Side-chain swaps in a minibinder against a DUF4375 domain-containing protein

The target is a DUF4375 domain-containing protein from Rhodobacter capsulatus.

Target sequence: MAYMTESKQFAAPQQAYEETAPYGDPSMLDYSLRRVGARPLQFRGAELGMAMSFTPDLPYWYEINLFRTADGGFVTAIKTFFSSVDERDVFRAWQADTLDEAISQFEAFDPAQDVRPQAKLGGAGLSAAELYGQALELQARIAAVRQHYAALLGEFLYELDDA

Starting minibinder: MRRRYELRIERIKRRFIEYLEKNGPTEELRERLKRYLERKGISPAMREVFKEALELVERLRRR

This is the structural model for those sequences.
């Protein structure tokens, strides 16, 4: 019925995850998760875990969330935020039938897809040495974001299992 | 679970302070933090971190 967007997340303050939700399962809320290129994913559920990877040294960070839905399934979310005004943030979310499927969705995500060349590879006016250097830099950025995401995911999954 | 979440937030804040000590409260950082606060979809926790960070940067720049 009522949608909760992140900007209208009534239950997000210190009280939302405690005892201020009186109906049904007290931790169940209505969610509306934005997705690039699709309608928001809407469901009623409870957040099982959340992690974020912000550091000011990097031009990006991730927020990831896992939800249990009221109908017994799961929802995964991965948000990529960029520091640059020229890059649009990317929001992704998927449904899963089982926890194992949800974990597989996190593990299958390859953050290399969020890395774009800043200069045109193969563009006019670049020497062969310049093109080679740009390719090496791109490879380094891909390796870095993969390591960054892998570290975040590893920590997140350990926290879920440790609970 | 709440304790690990709080520790993660404190680690982020500590890294931000270290960054400020190394790089200073630059105009670029100030503008970057403003952009972060305007973005939709950021968790409430990170929004608070950025708000506190921006206030600190602005205070330091006024000196």
């Amino acid at each position: 019925m009522a949608y909760m967007t992140e900007s209208k997340q009534f239950a997000a303050p210190q009280q939302a995850y405690e005892e201020t939700a009186p109906y049904g399962d007290p931790s169940m809320l209505d969610y509306s998760l934005r997705r690039v290129g699709a309608r928001p994913l809407q469901f009623r559920g409870a957040e099982l875990g959340m992690a974020m990877s912000f550091t000011p040294d990097l031009p990006y960070w991730y927020e990831i969330n896992l939800f249990r839905t009221a109908d017994g399934g799961f929802v995964t979310a991965i948000k990529t935020f960029f520091s640059s005004v020229d890059e649009r943030d990317v929001f992704r979310a998927w449904q899963a039938d089982t926890l194992d499927e949800a974990i597989s969705q996190f593990e299958a995500f390859d953050p290399a897809q969020d890395v774009r060349p800043q200069a045109k590879l193969g563009g006019a006016g670049l020497s062969a040495a310049e093109l080679y250097g740009q390719a090496l830099e791109l490879q380094a950025r891909i390796a870095a974001v993969r390591q960054h995401y892998a570290a975040l995911l590893g920590e997140f999954l350990y926290e879920l299992d440790d609970a | 679970m709440r304790r690990r979440y709080e520790l993660r937030i404190e680690r982020i804040k500590r890294r931000f302070i270290e960054y400020l000590e190394k790089n200073g409260p630059t105009e670029e950082l100030r503008e970057r933090l403003k952009r972060y606060l305007e973005r939709k979809g950021i968790s409430p926790a990170m929004r608070e971190v950025f708000k506190e960070a921006l206030e600190l940067v602005e205070r330091l720049r006024r000196r």

All structures and binding outcomes described here are computed predictions, and none has been measured.

The first design, I9L/I42V/F50M, comes out far behind the starting binder in the prediction. L9 loses the contact that I9 makes with target M52, and the shorter V42 keeps target F81 but no longer reaches W61. The methionine at binder position 50 also leaves W61, lying against target M52 and F54 as the pose shifts. Thinner hydrophobic packing is a plausible cause, though no single swap can be blamed.

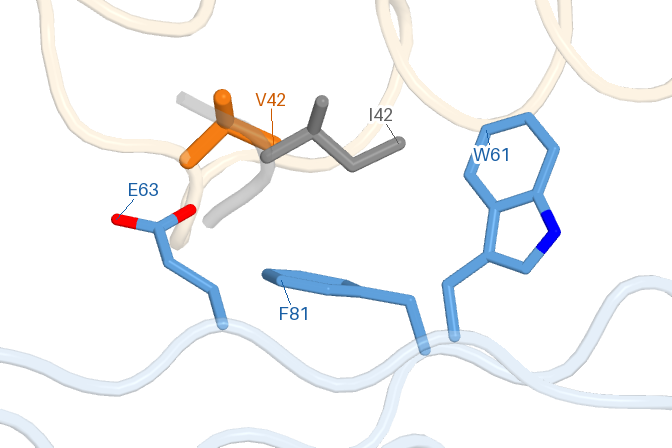
The I42V swap near target W61, E63 and F81, with the old side chain gray, the new one orange and target residues blue. Throughout, dashed lines are the polar contacts of just the one model drawn; the text goes by what most predictions agree on, which may be fewer bonds.

R39L/K40P/F50M also falls far behind the start. In the binder's loop, R39 donates hydrogen bonds to the backbone of target F82 and S84 and forms a salt bridge with D89. Leucine can do neither, and rests on target W61 and F81 as the binder shifts. P40 makes no lasting contact, while the new methionine retains target F54 and W61. The loss of a polar anchor probably contributes.

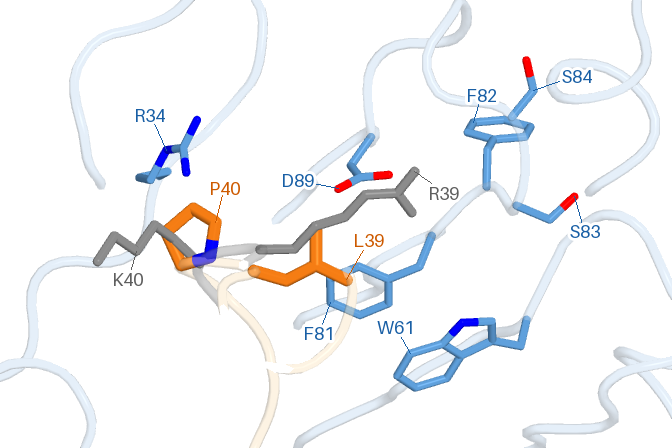
R39L and K40P near target R34, W61, F81, F82, S84 and D89.

With R2K/I12V/F16L, the prediction is essentially unchanged. Position 2 stays clear of the target. In the binder's first helix, V12 moves from target M52 to F54, and L16 keeps P56 while adding F54. Smaller hydrophobic residues appear able to cover this patch, and the starting binder remains the working design.

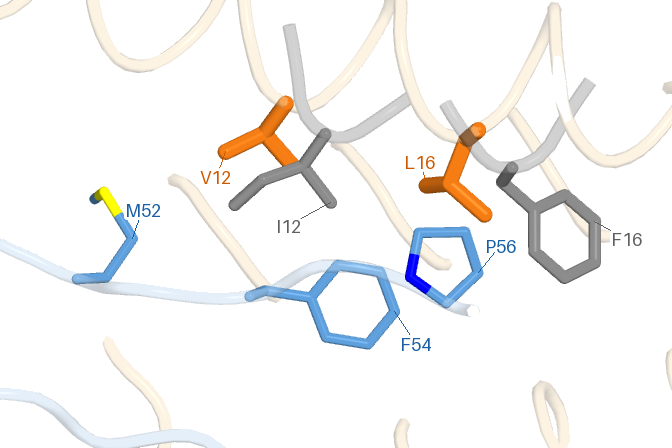
I12V and F16L beside target M52, F54 and P56.

L7R/I42V comes out ahead in the prediction. Neither leucine nor arginine at position 7 holds a steady contact with the target, and V42 again keeps target F81 while giving up W61. The pose shifts, but the contacts do not explain the gain. The result does suggest that valine alone was not the trouble in the first design. Both swaps enter the working design.

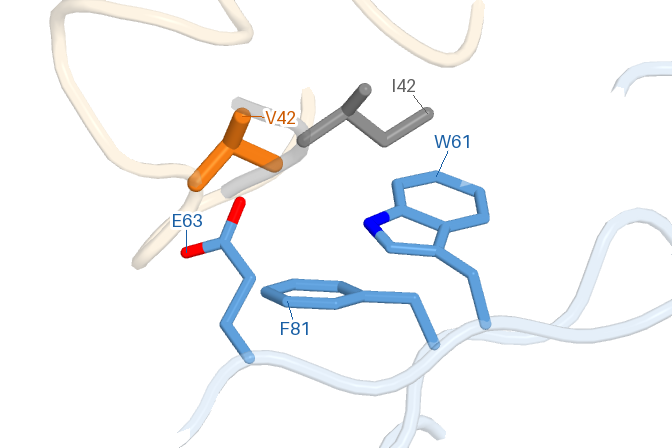
I42V beside target W61, E63 and F81.

R8S/E52M/A53I lands far behind this new working design. Binder R8 lies against target A51 and M52 and pairs with E159, whereas the short serine only grazes them. In the binder's third helix, the swaps at 52 and 53 both lose contact with target F10, and the pose changes. Removing arginine's reach and charge may be costly, but that effect cannot be separated from the others.

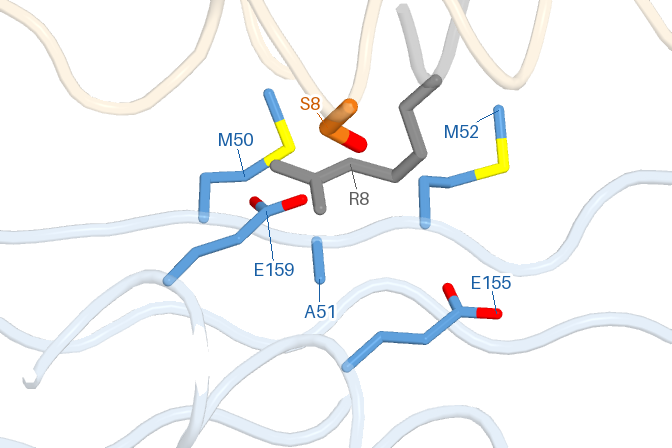
R8S near target A51, M52, E155 and E159.

The prediction puts R4F/R39K/K40E ahead. F4 gives up arginine's salt bridge with target D162 but lays its ring against Y158, E159 and D162. K39 preserves the bonds to the target's F82 backbone and D89 and adds packing on W61. Where K40 hardly touches the target, E40 forms a salt bridge with R34. Binder Y36 also gains a hydrogen bond to target S83. Broader packing and better charge pairing could both contribute, and all three swaps are carried forward in the working design.

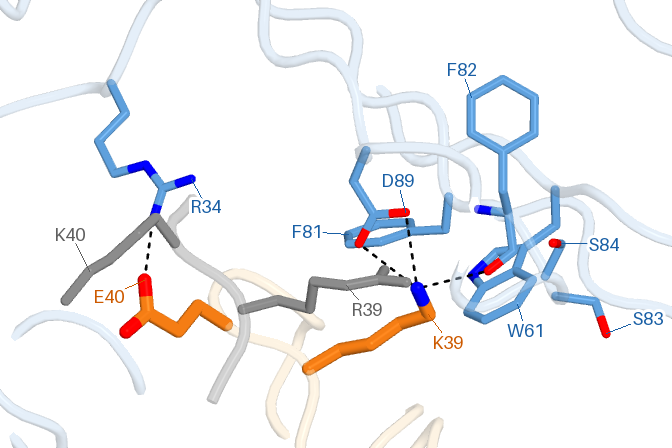
R39K and K40E among target R34, W61, F81, F82 and D89.

Y19R/S43L drops far behind in the prediction. R19 keeps target P56 and forms a salt bridge with D57, on which the tyrosine packs. L43 retains the backbone hydrogen bond to target E63 but lacks serine's hydroxyl for the side-chain bond. Binder I9 also loses target M52. A nonpolar group against a carboxylate may be unfavorable, and the new salt bridge does not rescue the combination.

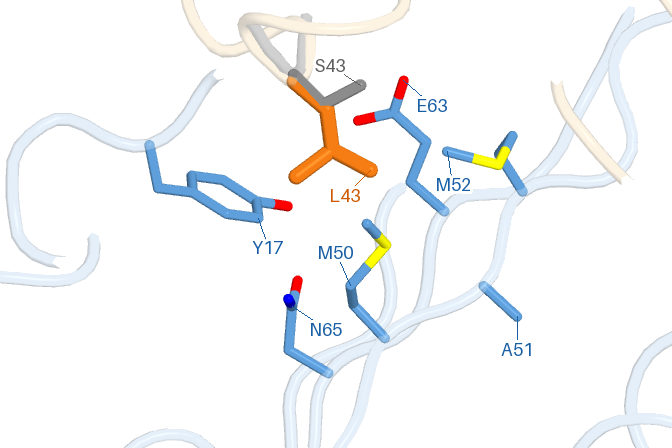
S43L near target M50, M52, E63 and N65, with the old binder laid onto the new pose.

Y19R/R35Y/V42L likewise comes out far behind. R19 again pairs with target D57. In the second helix, Y35 exchanges arginine's hydrogen bond to the target's S83 backbone for packing along S83, S84 and V85, while L42 stays on F81. Y19R is common to this design and the previous one, which casts suspicion on losing the ring at 19 without isolating it.

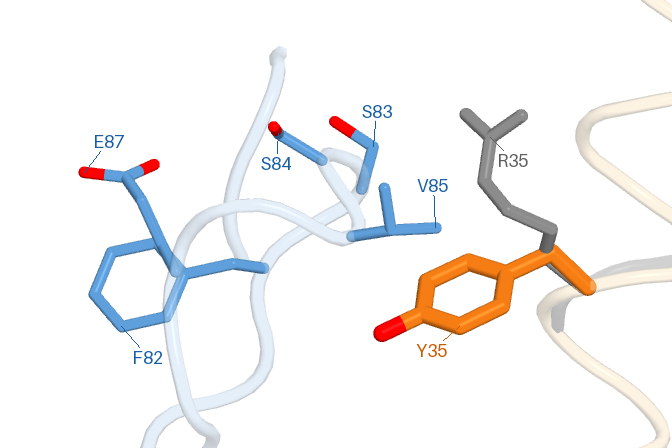
R35Y alongside target S83, S84 and V85.

For R8M/F16Y/Y19W, the predicted result is far behind the working design. M8 packs on target M50, A51 and M52 but cannot form arginine's salt bridges with E155 and E159. Y16 moves from target P56 to F54, and W19 keeps P56 but loses D57. Binder F4 also slips off target Y158 and D162. Hydrophobic length may be a poor substitute for charge at position 8.

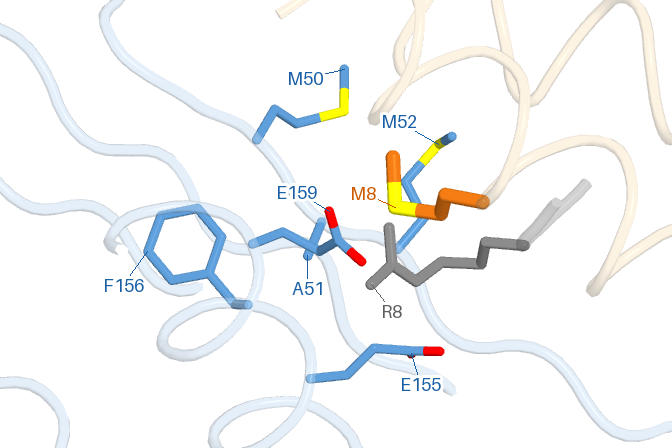
R8M near target M50, A51, M52, E155 and E159.

Y5M/G41W/V42Y trails by a wide margin in the prediction. M5 preserves the tyrosine's contacts with target M50 and M52, so the more visible changes lie in the loop. W41 reaches target W61 but loses glycine's backbone hydrogen bond to K79, and Y42 only brushes F81, against which valine packs. Two bulky rings probably disturb a loop whose shape depends on small residues.

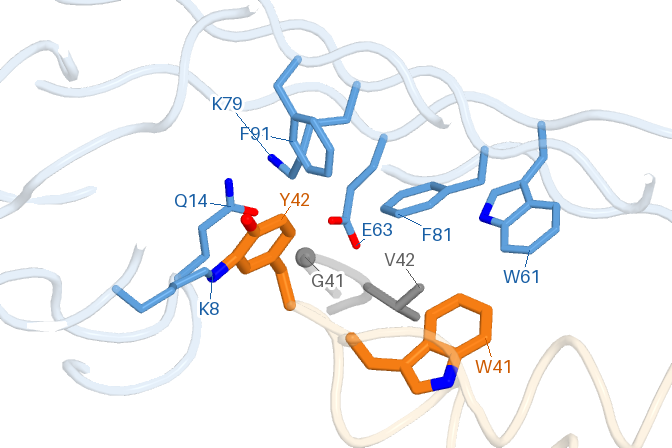
G41W and V42Y near target W61, E63, K79, F81 and F91.

F4Y/P44N comes out level with the working design and is not adopted. Y4 keeps the ring against target Y158, E159 and D162 and adds a hydrogen bond to D162. Position 44 has no stable target contact with either residue. Either ring seems to serve at position 4, with no evident benefit from the hydroxyl.

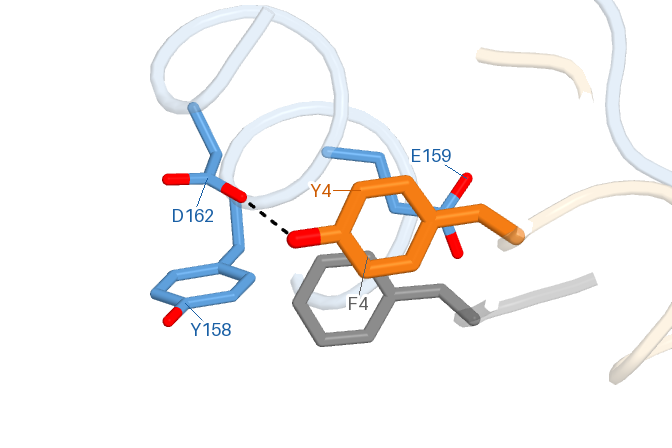
F4Y against target Y158, E159 and D162.

R8A/E40K falls behind in the prediction. A8 loses the salt bridges to target E155 and E159 and scarcely reaches M52, while the return to K40 removes the pairing with target R34. The binder shifts, drawing F4 away from target Y158 and D162. Lost charge complementarity at either site could account for the setback.

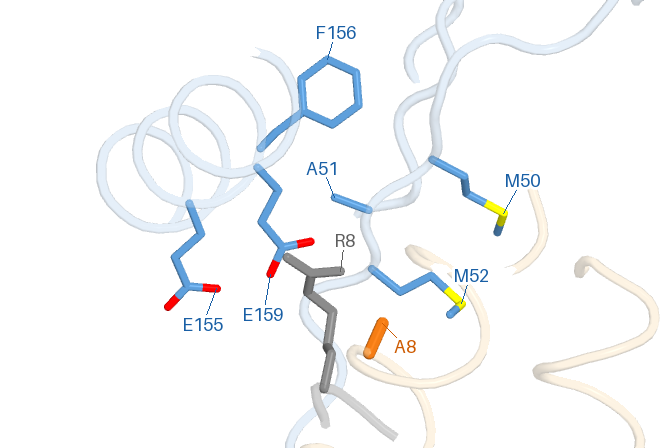
R8A near target A51, M52, E155 and E159.

R8K/Y19F/R32T also comes out behind. K8 keeps the salt bridge to target E155 and packs on M52, bonding to its backbone, but loses A51 and E159. F19 retains target P56 and D57, whereas T32 loses arginine's hydrogen bond to the P56 backbone. Lysine may be less able than the broad guanidinium group to engage both glutamates, although the other swaps cloud the comparison.

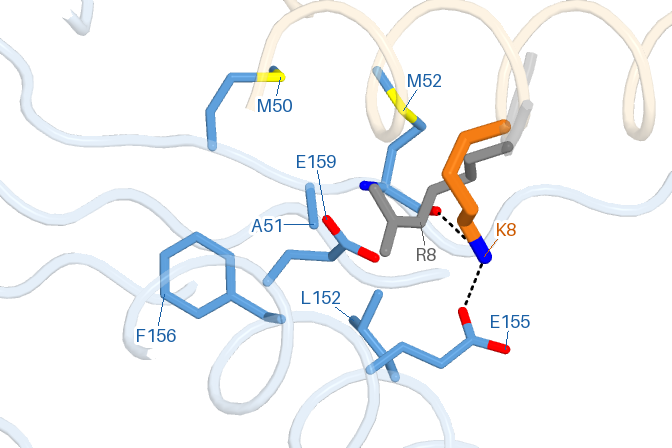
R8K near target A51, M52, E155 and E159.

R32A/Y36F leaves the prediction about where it stands, and the working design is retained. A32 replaces the hydrogen bond to the target's P56 backbone with simple packing. F36 loses target S83 but keeps F54 and W61 and adds M52. In the shifted pose, binder F4 trades target Y158 and D162 for L48 and G49. The hydrogen bonds from 32 and 36 thus look dispensable, at least when other packing replaces them.

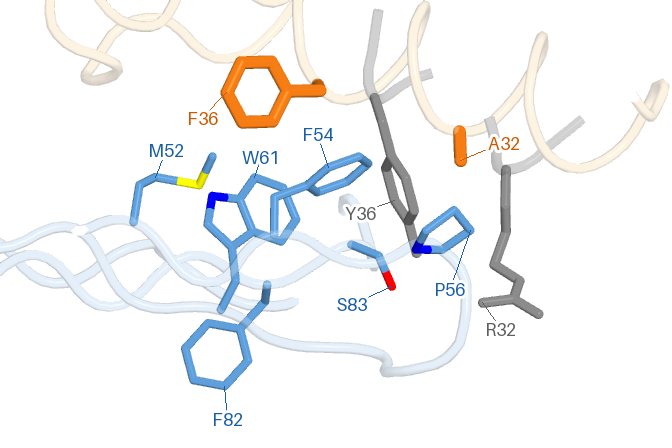
R32A and Y36F near target M52, F54, P56, W61 and S83.

K39V/E40K finishes far behind in the prediction. V39 touches target F81 but gives up W61, the F82 backbone bond and the D89 salt bridge. K40 bonds to target R34 through its backbone in place of the charge pair, and the pose moves. Together with the earlier leucine design, this suggests that the site suits a long, positively charged residue at 39.

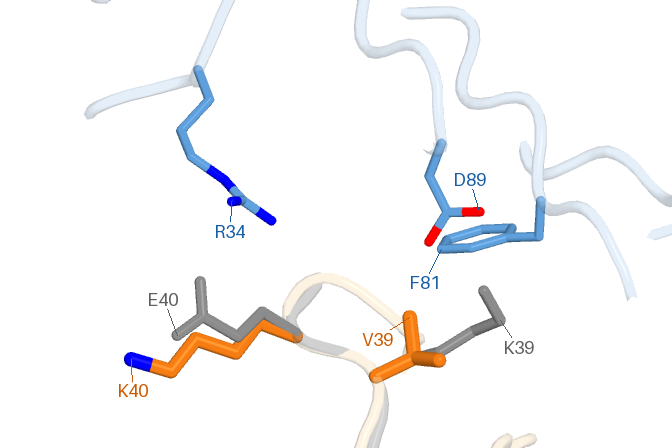
K39V and E40K near target R34, F81 and D89, with the old binder laid onto the new pose.

The prediction places R11Y/Y36V/F50W far behind. Y11 replaces the salt bridge to target E155 with a hydrogen bond and packing. V36 still touches target F54 and W61 but loses S83, and W50 leaves target W61 for M52 while keeping F54. The binder shifts as well. Because phenylalanine at 36 is tolerated without S83, poorer coverage of the target's aromatic patch or the lost charge is a likelier explanation.

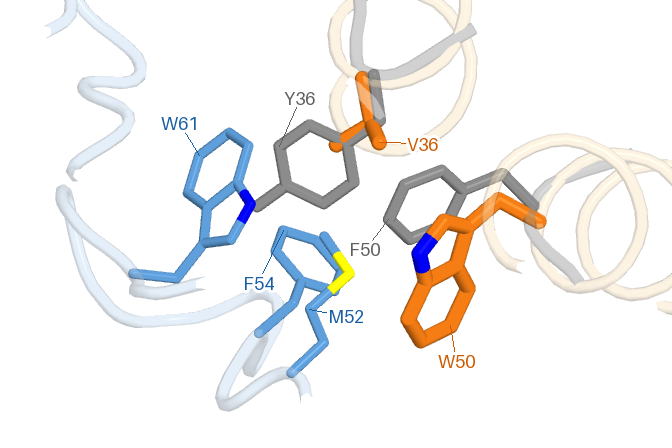
Y36V and F50W near target M52, F54 and W61, with the old binder laid onto the new pose.

F16W/Y19M/P44Q comes out behind the working design. W16 adds target F54 to its contact with P56, M19 keeps P56 but loses D57, and Q44 stays out of the interface. A flexible methionine may cover this target loop less well than tyrosine, and the larger ring at 16 brings no net predicted gain in this company.

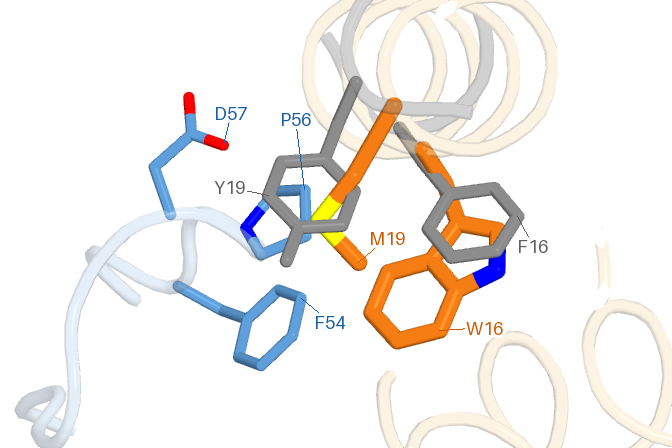
F16W and Y19M beside target F54, P56 and D57.

F4R/K39R/V42P ends up far behind in the prediction. R4 touches only target E159, losing Y158 and D162. R39 keeps the bonds to target F82 and D89 but leaves W61, and P42 remains on F81. Reversing two adopted swaps may explain the decline, though proline could also constrain the loop unfavorably.

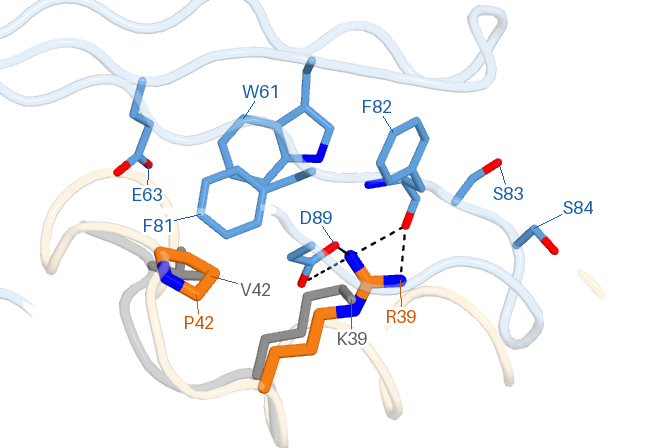
K39R and V42P near target W61, F81, F82 and D89, with the old binder laid onto the new pose.

I9Y/P44G is predicted to lie far behind as well. Y9 still packs on target M52, and G44 makes no steady contact, so the local contacts explain little. Binder F4, however, moves from target Y158 and D162 toward A163. The larger residue at 9 may displace the first helix, or glycine may loosen the start of the third.

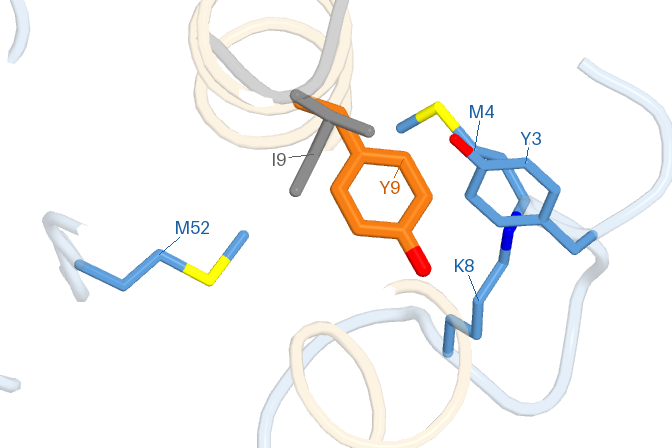
I9Y near target Y3, M4, K8 and M52.

The best design overall carries R4F/L7R/R39K/K40E/I42V. It comes out far ahead of the starting binder in the prediction, and its interface is modelled with confidence.

Final sequence: MRRFYERRIERIKRRFIEYLEKNGPTEELRERLKRYLEKEGVSPAMREVFKEALELVERLRRR

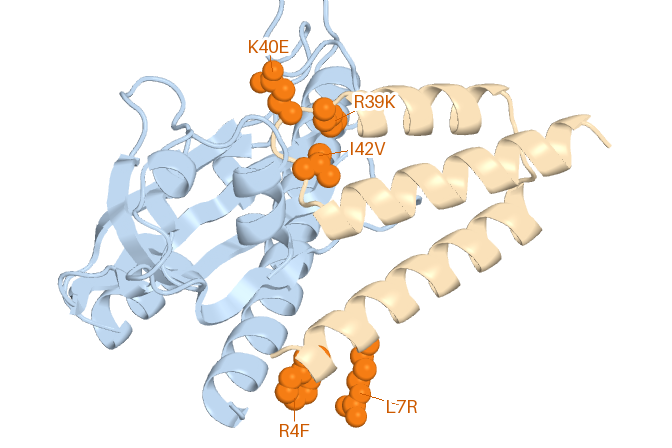
The final complex, with the target pale blue, the binder pale orange and side chains that differ from the start as orange spheres.

The predictions favor a binder that covers the target's hydrophobic surface at M50, M52, F54, P56 and W61 and pairs with the charges around it, although grouped swaps leave each individual preference an inference. Binder Y5, I9, I12, F16, Y19, Y36, M46 and F50 provide that cover. Smaller hydrophobic residues are tolerated at 12 and 16, as is phenylalanine at 36, whereas every design that alters I9, Y19 or F50 falls behind. Along the target's C-terminal helix, the preference is for phenylalanine or tyrosine at binder position 4 and arginine at 8 and 11, facing target E155 and E159.

In the binder's loop, the predictions favor lysine at 39 for target D89 and the F82 backbone, glutamate at 40 for R34, glycine at 41 for a backbone bond to K79, a compact valine at 42 against F81, and serine at 43 for E63. They argue against replacing R8, putting a hydrophobic residue at 39 or 43, and crowding 41 and 42 with large rings.